# Fitting a helical minibinder to a KaiB domain

This site on a bacterial KaiB domain-containing protein mixes exposed hydrophobic side chains with charged residues and open loop backbone. A binder has to cover the greasy parts while leaving the polar groups access to water or a hydrogen-bond partner.

Target sequence: MFQLRLYVAGQTQRSRDAMRDLSALLEATMAGRYSLVIVDVLKEPEQAREYDVFATPTLVKSNPPPVRKVVGNFRDPERVLAGLGMRP

Starting minibinder, 94 residues: SKDEREKIAEMMDKAYLKIENMSKKEKKKEAKKYRKKAKKLIKKFLKNPNDTAAYLDLLIFLDVFQDLVLDVEGFDEDEFVSYIKDLAADVADD

The predicted pose of the binder on its target:
């Protein structure tokens, strides 16, 4: 079970696009094997500081160890999975 | 506050559209201005890393700056992160 956090900055078009693209990717590649929390950095900046988030959107795998971060768009499953340290 | 966050998000959406509508020449000119401001905001953050306002100002600006840099420099998102780390290192060495 993977614990994932998506960091976004406000309710923008970029944030909505990121959530849409990430949801599709996660359901296609790991349905039933993840939990996802959306963190708006404008609302909860301390949670973003915890993982040194300086670019949004950023996807963080907080569990299992090690912590991994993927910055940017989520349209390429191979890039995202590799960034999270996951085998195909 | 909720109202302030909504105004910030609206400003960010307007900035994305403005950059999208710029010519390539305009984008190169703006990238120089944005890089200078990025360095100022990084310097402010590094002087007081626990200042939430400085962190948010930097993060909001970098979010918009990313669009401009990715387009002008042909960077992907990982290259943008490396670029910002290099700017931070340069500022820290001042």
């Amino acid at each position: 079970m993977f614990q994932l956090r998506l960091y976004v900055a406000g309710q923008t078009q970029r944030s909505r696009d990121a959530m849409r693209d990430l949801s599709a990717l996660l359901e296609a590649t790991m349905a039933g094997r993840y939990s996802l929390v959306i963190v708006d950095v404008l609302k909860e900046p301390e949670q973003a500081r915890e993982y040194d988030v300086f670019a949004t959107p950023t996807l963080v795998k907080s569990n299992p160890p090690p912590v991994r971060k993927v910055v940017g768009n989520f349209r390429d499953p191979e890039r995202v999975l590799a960034g999270l340290g996951m085998r195909p | 506050s909720k109202d302030e966050r909504e105004k910030i998000a609206e400003m960010m959406d307007k900035a994305y559209l403005k950059i999208e509508n710029m010519s390539k020449k305009e984008k190169k000119k703006e990238a120089k201005k944005y890089r200078k401001k990025a360095k100022k905001l990084i310097k402010k953050f590094l002087k007081n890393p626990n200042d939430t306002a400085a962190y948010l100002d930097l993060l909001i600006f970098l979010d918009v700056f990313q669009d401009l840099v990715l387009d002008v420099e042909g960077f992907d998102e990982d290259e943008f992160v490396s670029y910002i780390k290099d700017l931070a290192a340069d500022v820290a060495d001042d």

All structures and all gains or losses in binding described here are computed predictions, unconfirmed by experiment. Mutations always refer to the binder, and each trial modifies the current lead, the best design up to that point.

## The target's Leu42 and Thr56 loops

Trial 1. Binder Arg5, in helix 1, rests against target Leu42 and Lys43, while binder Phe45, in helix 2, meets target Phe54. What happens with p.Arg5Gln and p.Phe45Tyr?

Result: Predicted affinity is lower, and the starting design remains the current lead. Both new residues keep the old partners, and Gln5 adds a hydrogen bond to the target's Leu42 backbone. Elsewhere, binder Asp63 gains contact with target Thr56 but loses its salt bridge to target Arg14, and binder Gln66 loses its bond to Thr56. These mixed changes offer no clear explanation.

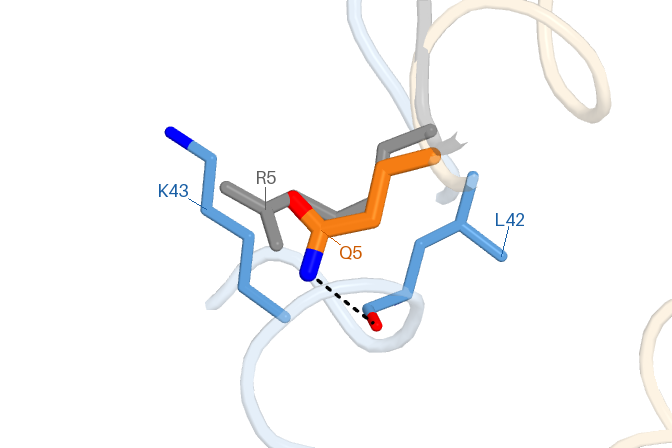
The p.Arg5Gln site, with the old side chain gray, the new one orange, and target Leu42 and Lys43 blue. Each close-up shows one of several predicted models, with close polar atoms joined by dashes; the discussion ignores those that don't recur across predictions.

Trial 2. Binder Asp63, in helix 3, forms a salt bridge and a backbone hydrogen bond with target Arg14 and also bonds to target Thr56. How does p.Asp63Ser fare?

Result: The mutation is expected to enhance affinity and is carried forward. Ser63 sits against target Thr56 and hydrogen-bonds to both its backbone and its side chain, while binder Glu20 picks up a salt bridge to Arg14. A small, neutral hydroxyl probably suits this loop better than a carboxylate, which is costly to strip of water.

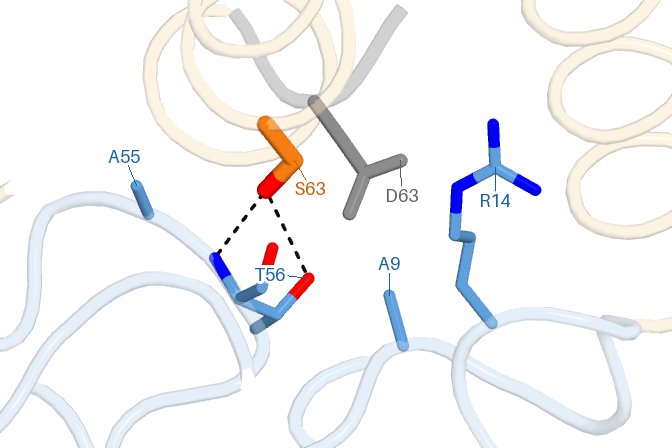
The p.Asp63Ser site with target Ala9, Arg14, Ala55 and Thr56.

Trial 3. Binder Arg5 lies against target Leu42 and Lys43, and binder Leu59, in helix 3, contacts target Val41, Val53 and Phe54. What follows from p.Arg5Lys with p.Leu59Arg?

Result: The design ranks far worse and is dropped. Lys5 retains only Lys43. Arg59 keeps Val41 and Phe54 and bonds to the Phe54 backbone, but loses Val53; binder Ile8 also parts from target Leu42. Placing a charge in a hydrophobic patch is a likely cost, although neither mutation is tested alone.

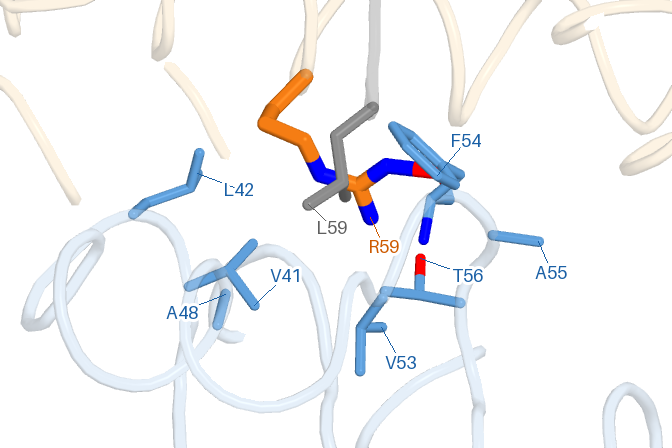
The p.Leu59Arg site among target residues including Val41, Val53 and Phe54.

## The target's arginines

Trial 4. Binder Asp51, in the loop before helix 3, only grazes target Arg49. Does p.Asp51Asn change the prediction?

Result: Predicted affinity is about the same, so the current lead stands. Asn51 is just as loosely associated with Arg49, suggesting that the negative charge here contributes little.

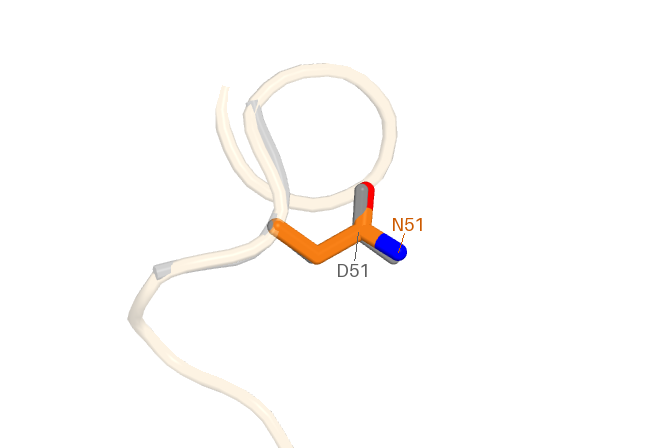
The p.Asp51Asn site, with no target residue near enough to draw.

Trial 5. Binder Tyr16, in helix 1, leans on target Arg14, and binder Asp67, in helix 3, forms a salt bridge with it. What do p.Tyr16Gln and p.Asp67Glu do together?

Result: The pair is expected to reduce affinity and is not kept. Gln16 still touches Arg14, but Glu67 has no lasting target contact, and binder Glu20 loses its salt bridge too. Arginine pairs well with aromatic rings and carboxylates, so losing both kinds of partner may be the cost.

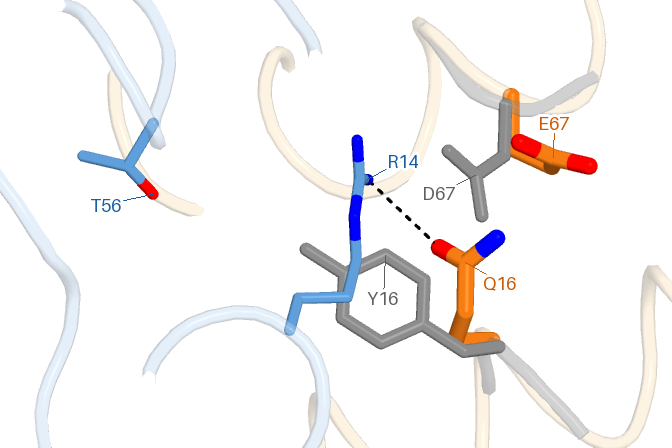
The p.Tyr16Gln and p.Asp67Glu sites with target Arg14 and Thr56.

Trial 6. What if p.Asp67Phe puts an aromatic ring in place of the binder carboxylate paired with target Arg14?

Result: The ranking hardly moves, and Asp67 stays. Phe67 lies against Arg14, and binder Phe45, Tyr55 and Leu58 gain contact with target Phe54 as binder Val81 loses it. The new packing may make up for the missing salt bridge.

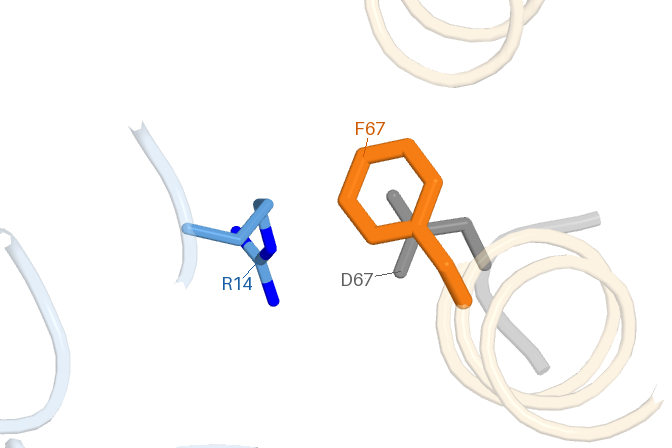
The p.Asp67Phe site beside target Arg14.

Trial 7. Binder Glu77, in helix 4, touches target Val71, hydrogen-bonds to target Asn73 and forms a salt bridge with target Arg79. How does p.Glu77Phe compare?

Result: Predicted affinity is essentially unchanged, and the mutation is set aside. Phe77 keeps only Val71, while binder Gln66 regains its bond to the target's Thr56 backbone. The lost polar links may be worth little because water competes for them.

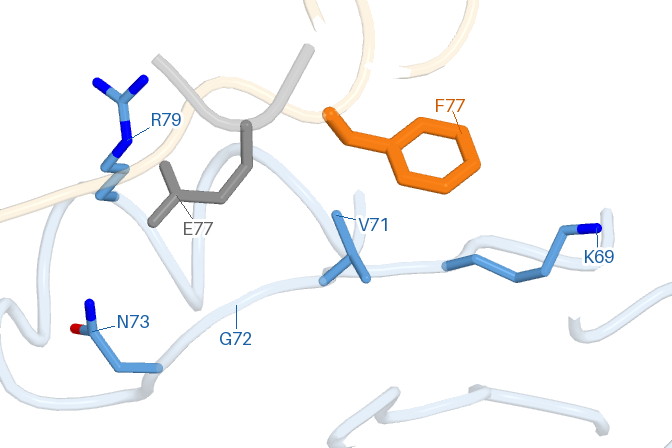
The p.Glu77Phe site with target Lys69, Val71, Gly72, Asn73 and Arg79.

## Around target Leu42, Pro45 and Arg49

Trial 8. Binder Arg5 contacts target Leu42 and Lys43, and binder Ile60, in helix 3, also meets Leu42. What is the effect of p.Arg5Tyr with p.Ile60Phe?

Result: Predicted affinity is far lower, and both are discarded. Each ring touches Leu42, but position 5 loses Lys43, and binder Thr52 loses its hydrogen bond to target Glu46. Two bulky rings around one leucine may shift the helices, though their separate effects are unknown.

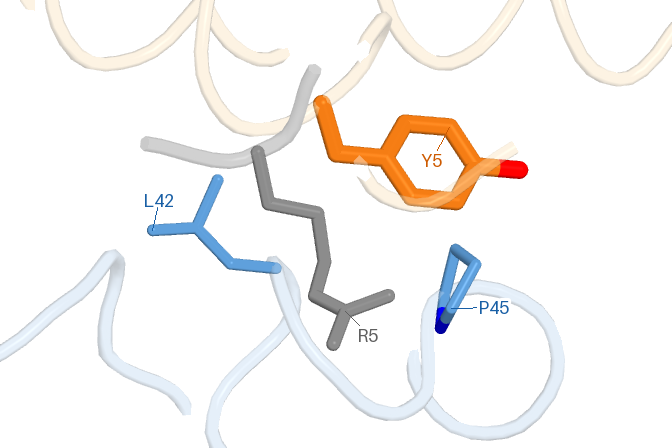
The p.Arg5Tyr site with target Leu42 and Pro45, the earlier binder superimposed on the new model.

Trial 9. Binder Pro49, in a loop, hydrogen-bonds through its backbone to target Arg49. What does p.Pro49Glu bring?

Result: The design ranks about level with the current lead, which is retained. Glu49 makes the same backbone bond and no salt bridge, so the side chain appears to matter little.

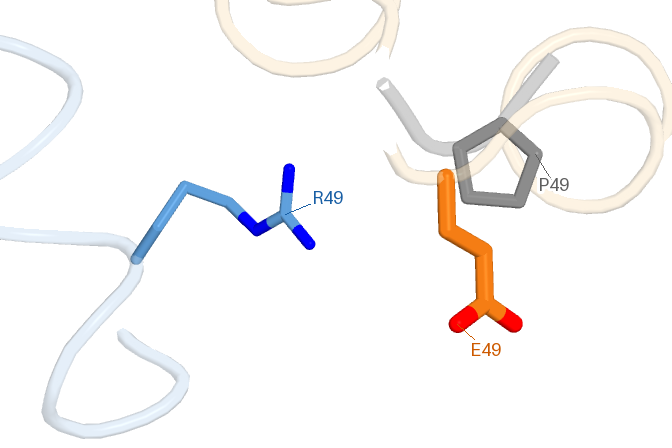
The p.Pro49Glu site beside target Arg49.

Trial 10. Binder Leu56, in helix 3, rests on target Pro45. How does shortening it through p.Leu56Val turn out?

Result: No clear change in affinity is predicted, and Leu56 stays. Val56 still reaches Pro45, which seems sufficient even though binder Leu59 loses touch with target Val53.

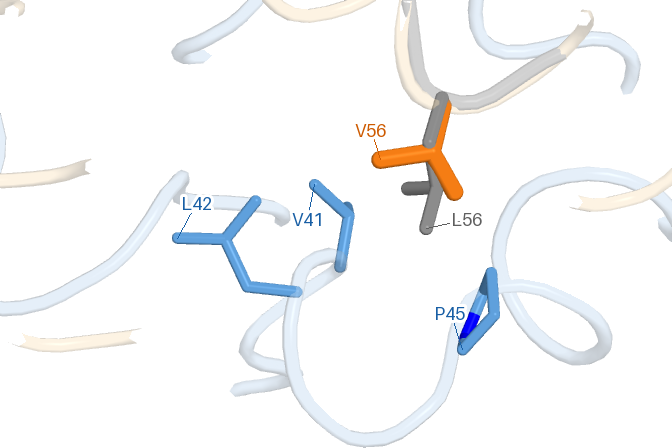
The p.Leu56Val site with target Val41, Leu42 and Pro45.

Trial 11. In the current lead, binder Phe45 only brushes target Arg49, while binder Leu56 covers target Pro45. What comes of p.Phe45Trp with p.Leu56Ala?

Result: The pair is predicted to destabilize the complex and is dropped. Trp45 finds no stable partner on the target, Ala56 scarcely reaches Pro45, and the bond from binder Thr52 to target Glu46 disappears. Alanine may be too short where valine suffices, but the tryptophan could also contribute.

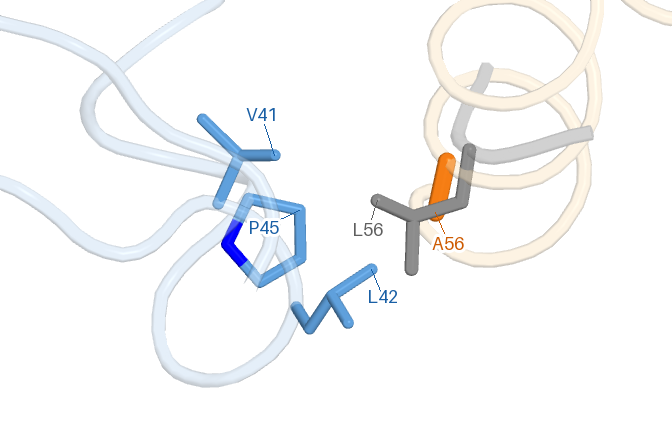
The p.Leu56Ala site with target Val41, Leu42 and Pro45.

Trial 12. Binder Ile8, in helix 1, touches target Leu42. Binder Tyr55, in helix 3, lies against target Pro45, Ala48 and Arg49 and bonds to the backbone of target Ala48, Arg49 and Val53. How do p.Ile8Ser and p.Tyr55Arg fare?

Result: The design ranks lower, and neither is kept. Ser8 still meets Leu42, but Arg55 retains only its packing against Arg49, and binder Pro49 loses its bond to that residue. Losing the tyrosine's network and setting two positive charges together are plausible causes, though the serine may share responsibility.

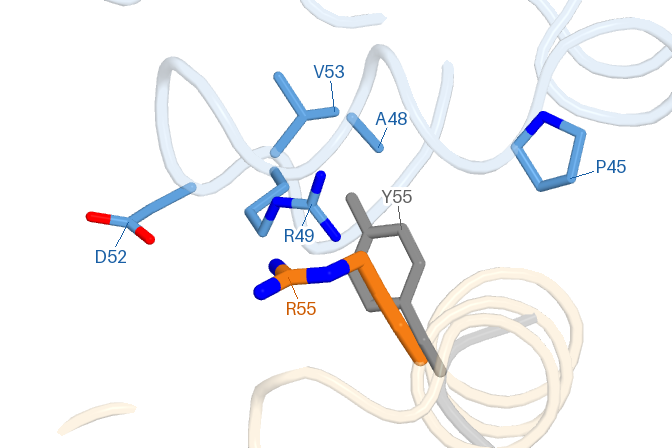
The p.Tyr55Arg site with target Pro45, Ala48, Arg49, Asp52 and Val53.

## Along the binder's helices

Trial 13. Binder Glu20, in helix 1, pairs with target Arg14, and binder Leu59 contacts target Val41, Val53 and Phe54. What happens with p.Glu20Ser and p.Leu59Val?

Result: Predicted affinity holds roughly steady, leaving the current lead in place. Ser20 makes no lasting target contact and Val59 keeps only Phe54. Binder Phe45, Tyr55 and Leu58 gain contact with that ring as binder Val81 and Ile84 lose it. Repacking may accommodate the smaller hydrophobic residue, and this salt bridge seems dispensable.

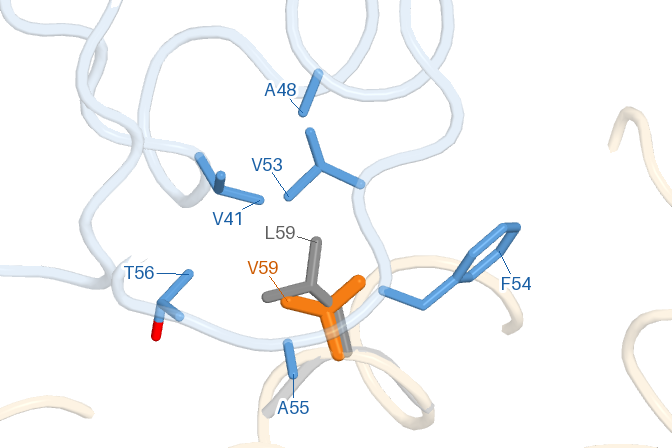
The p.Leu59Val site among target residues including Val41, Val53 and Phe54.

Trial 14. Binder Ala9, in helix 1, sits against target Gly10. What does the much larger side chain of p.Ala9Phe do?

Result: The design ranks about the same and is not adopted. Phe9 spreads over target Gly10, Gln11 and Leu42, but the wider contact brings no evident benefit, perhaps because the fit is shallow.

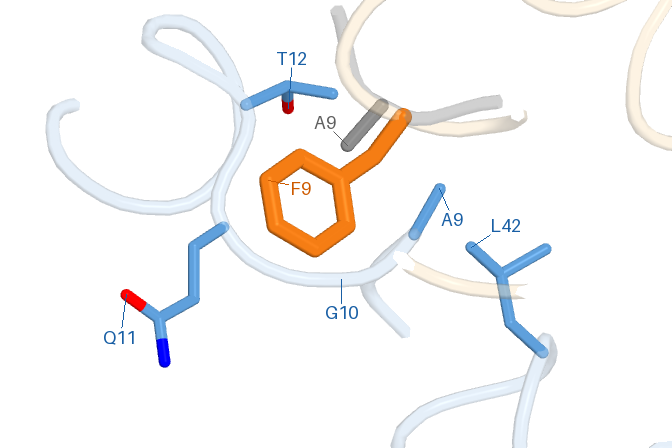
The p.Ala9Phe site with the target's Ala9, Gly10, Gln11, Thr12 and Leu42.

Trial 15. Binder Ile8 meets target Leu42, and binder Asp51 lies at the fringe of target Arg49. How do p.Ile8Met and p.Asp51Asn affect the ranking?

Result: It stays much the same, and neither is carried forward. Met8 preserves the Leu42 contact, plausibly as an equivalent hydrophobic partner. Binder Asn50 and Asn51 gain backbone hydrogen bonds to Arg49 without an apparent payoff.

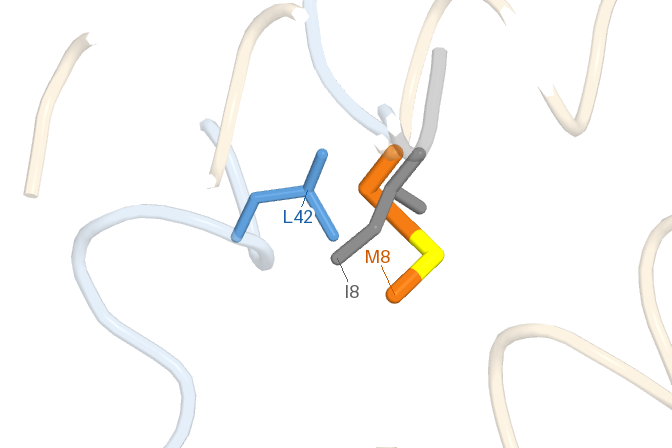
The p.Ile8Met site beside target Leu42.

Trial 16. Binder Ala9 touches target Gly10, and binder Leu56 touches target Pro45. What is expected from p.Ala9Ser with p.Leu56Met?

Result: Predicted affinity is similar, so the current lead remains. Ser9 bonds to the backbone of target Gln11, and Met56 reaches target Val41, Leu42 and Pro45. Both positions seem to accept several side chains.

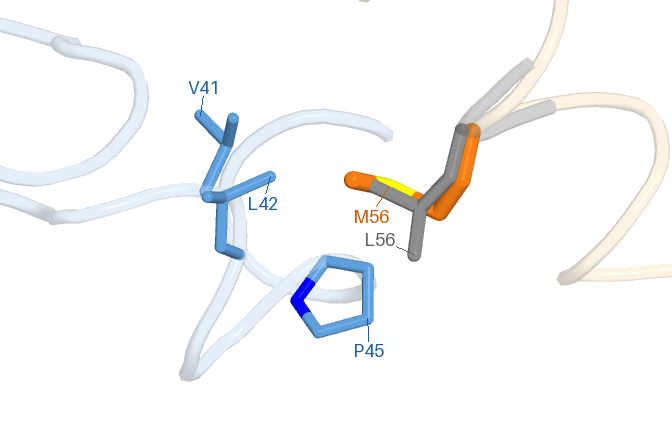
The p.Leu56Met site with target Val41, Leu42 and Pro45.

Trial 17. Binder Arg5 rests on target Leu42 and Lys43, while binder Gln66, in helix 3, only skims target Ala55, Thr56, Val71 and Gly72. What follows from p.Arg5Pro with p.Gln66Met?

Result: The pair is predicted to stabilize the complex, and both join the current lead. Pro5 keeps Leu42 and Lys43, and Met66 settles against Val71 and Gly72. Methionine probably covers this nonpolar surface better than an amide does, and proline is often tolerated near the start of a helix. The gain cannot be assigned to either alone.

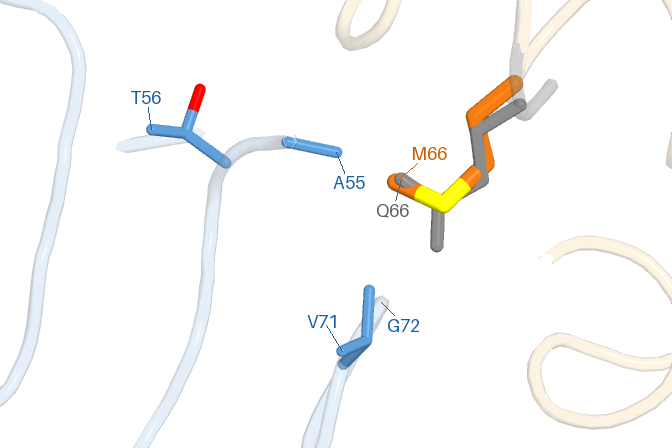
The p.Gln66Met site with target Ala55, Thr56, Val71 and Gly72.

Trial 18. Binder Val64, in helix 3, and binder Asp90, in helix 4, have no persistent contact with the target. Do p.Val64Ile and p.Asp90Glu matter?

Result: Predicted affinity is about unchanged, and neither is kept. Both replacements also stay clear of the target, which probably explains the lack of effect.

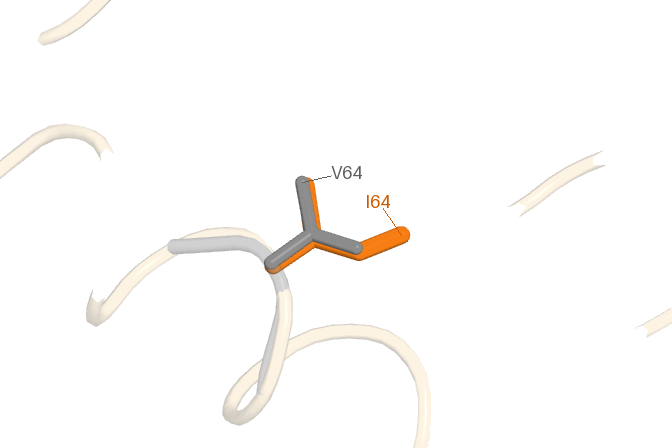
The p.Val64Ile site, with no target residue close enough to show.

## The whole interface

The best design comes from trial 17, carries p.Arg5Pro, p.Asp63Ser and p.Gln66Met, and ranks far better than the start. Its interface is predicted with confidence.

Final sequence: SKDEPEKIAEMMDKAYLKIENMSKKEKKKEAKKYRKKAKKLIKKFLKNPNDTAAYLDLLIFLSVFMDLVLDVEGFDEDEFVSYIKDLAADVADD

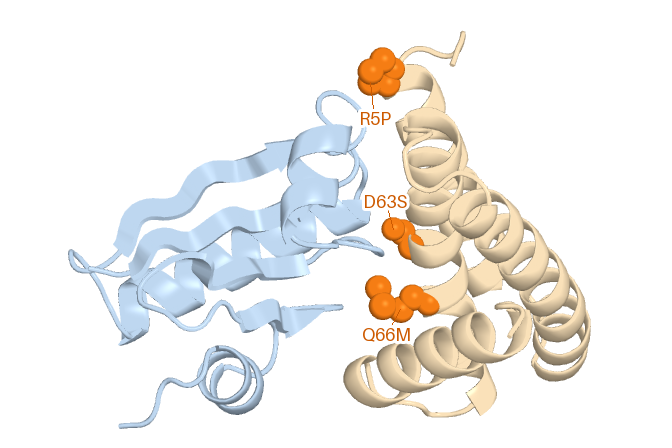
The final complex, with the target pale blue, the binder pale orange, and side chains that differ from the start as orange spheres.

The predictions favor an interface built around binder helix 3. Tyr55 offers a ring and a hydroxyl to the target's Ala48 to Val53 stretch, and an aliphatic residue at 59 covers target Phe54. Position 56 accepts leucine, valine or methionine. The clearest single preference is for a small hydroxyl at 63, facing target Thr56. Methionine at 66, against target Val71 and Gly72, is favored together with proline at 5.

Around this core, binder Ile8 and Ile60 cover target Leu42, and binder Leu62, Val81 and Ile84 surround target Phe54. Binder Tyr16, Glu20 and Asp67 engage target Arg14, where either salt bridge appears replaceable.

The changes to avoid are inferred from paired mutations: arginine at 55 or 59, aromatic bulk at both 5 and 60, alanine at 56 alongside tryptophan at 45, and removal of several partners of target Arg14 at once. Extra contacts at the edges bring little, and the predictions instead favor close nonpolar packing with neutral hydrogen bonds to the target's backbone.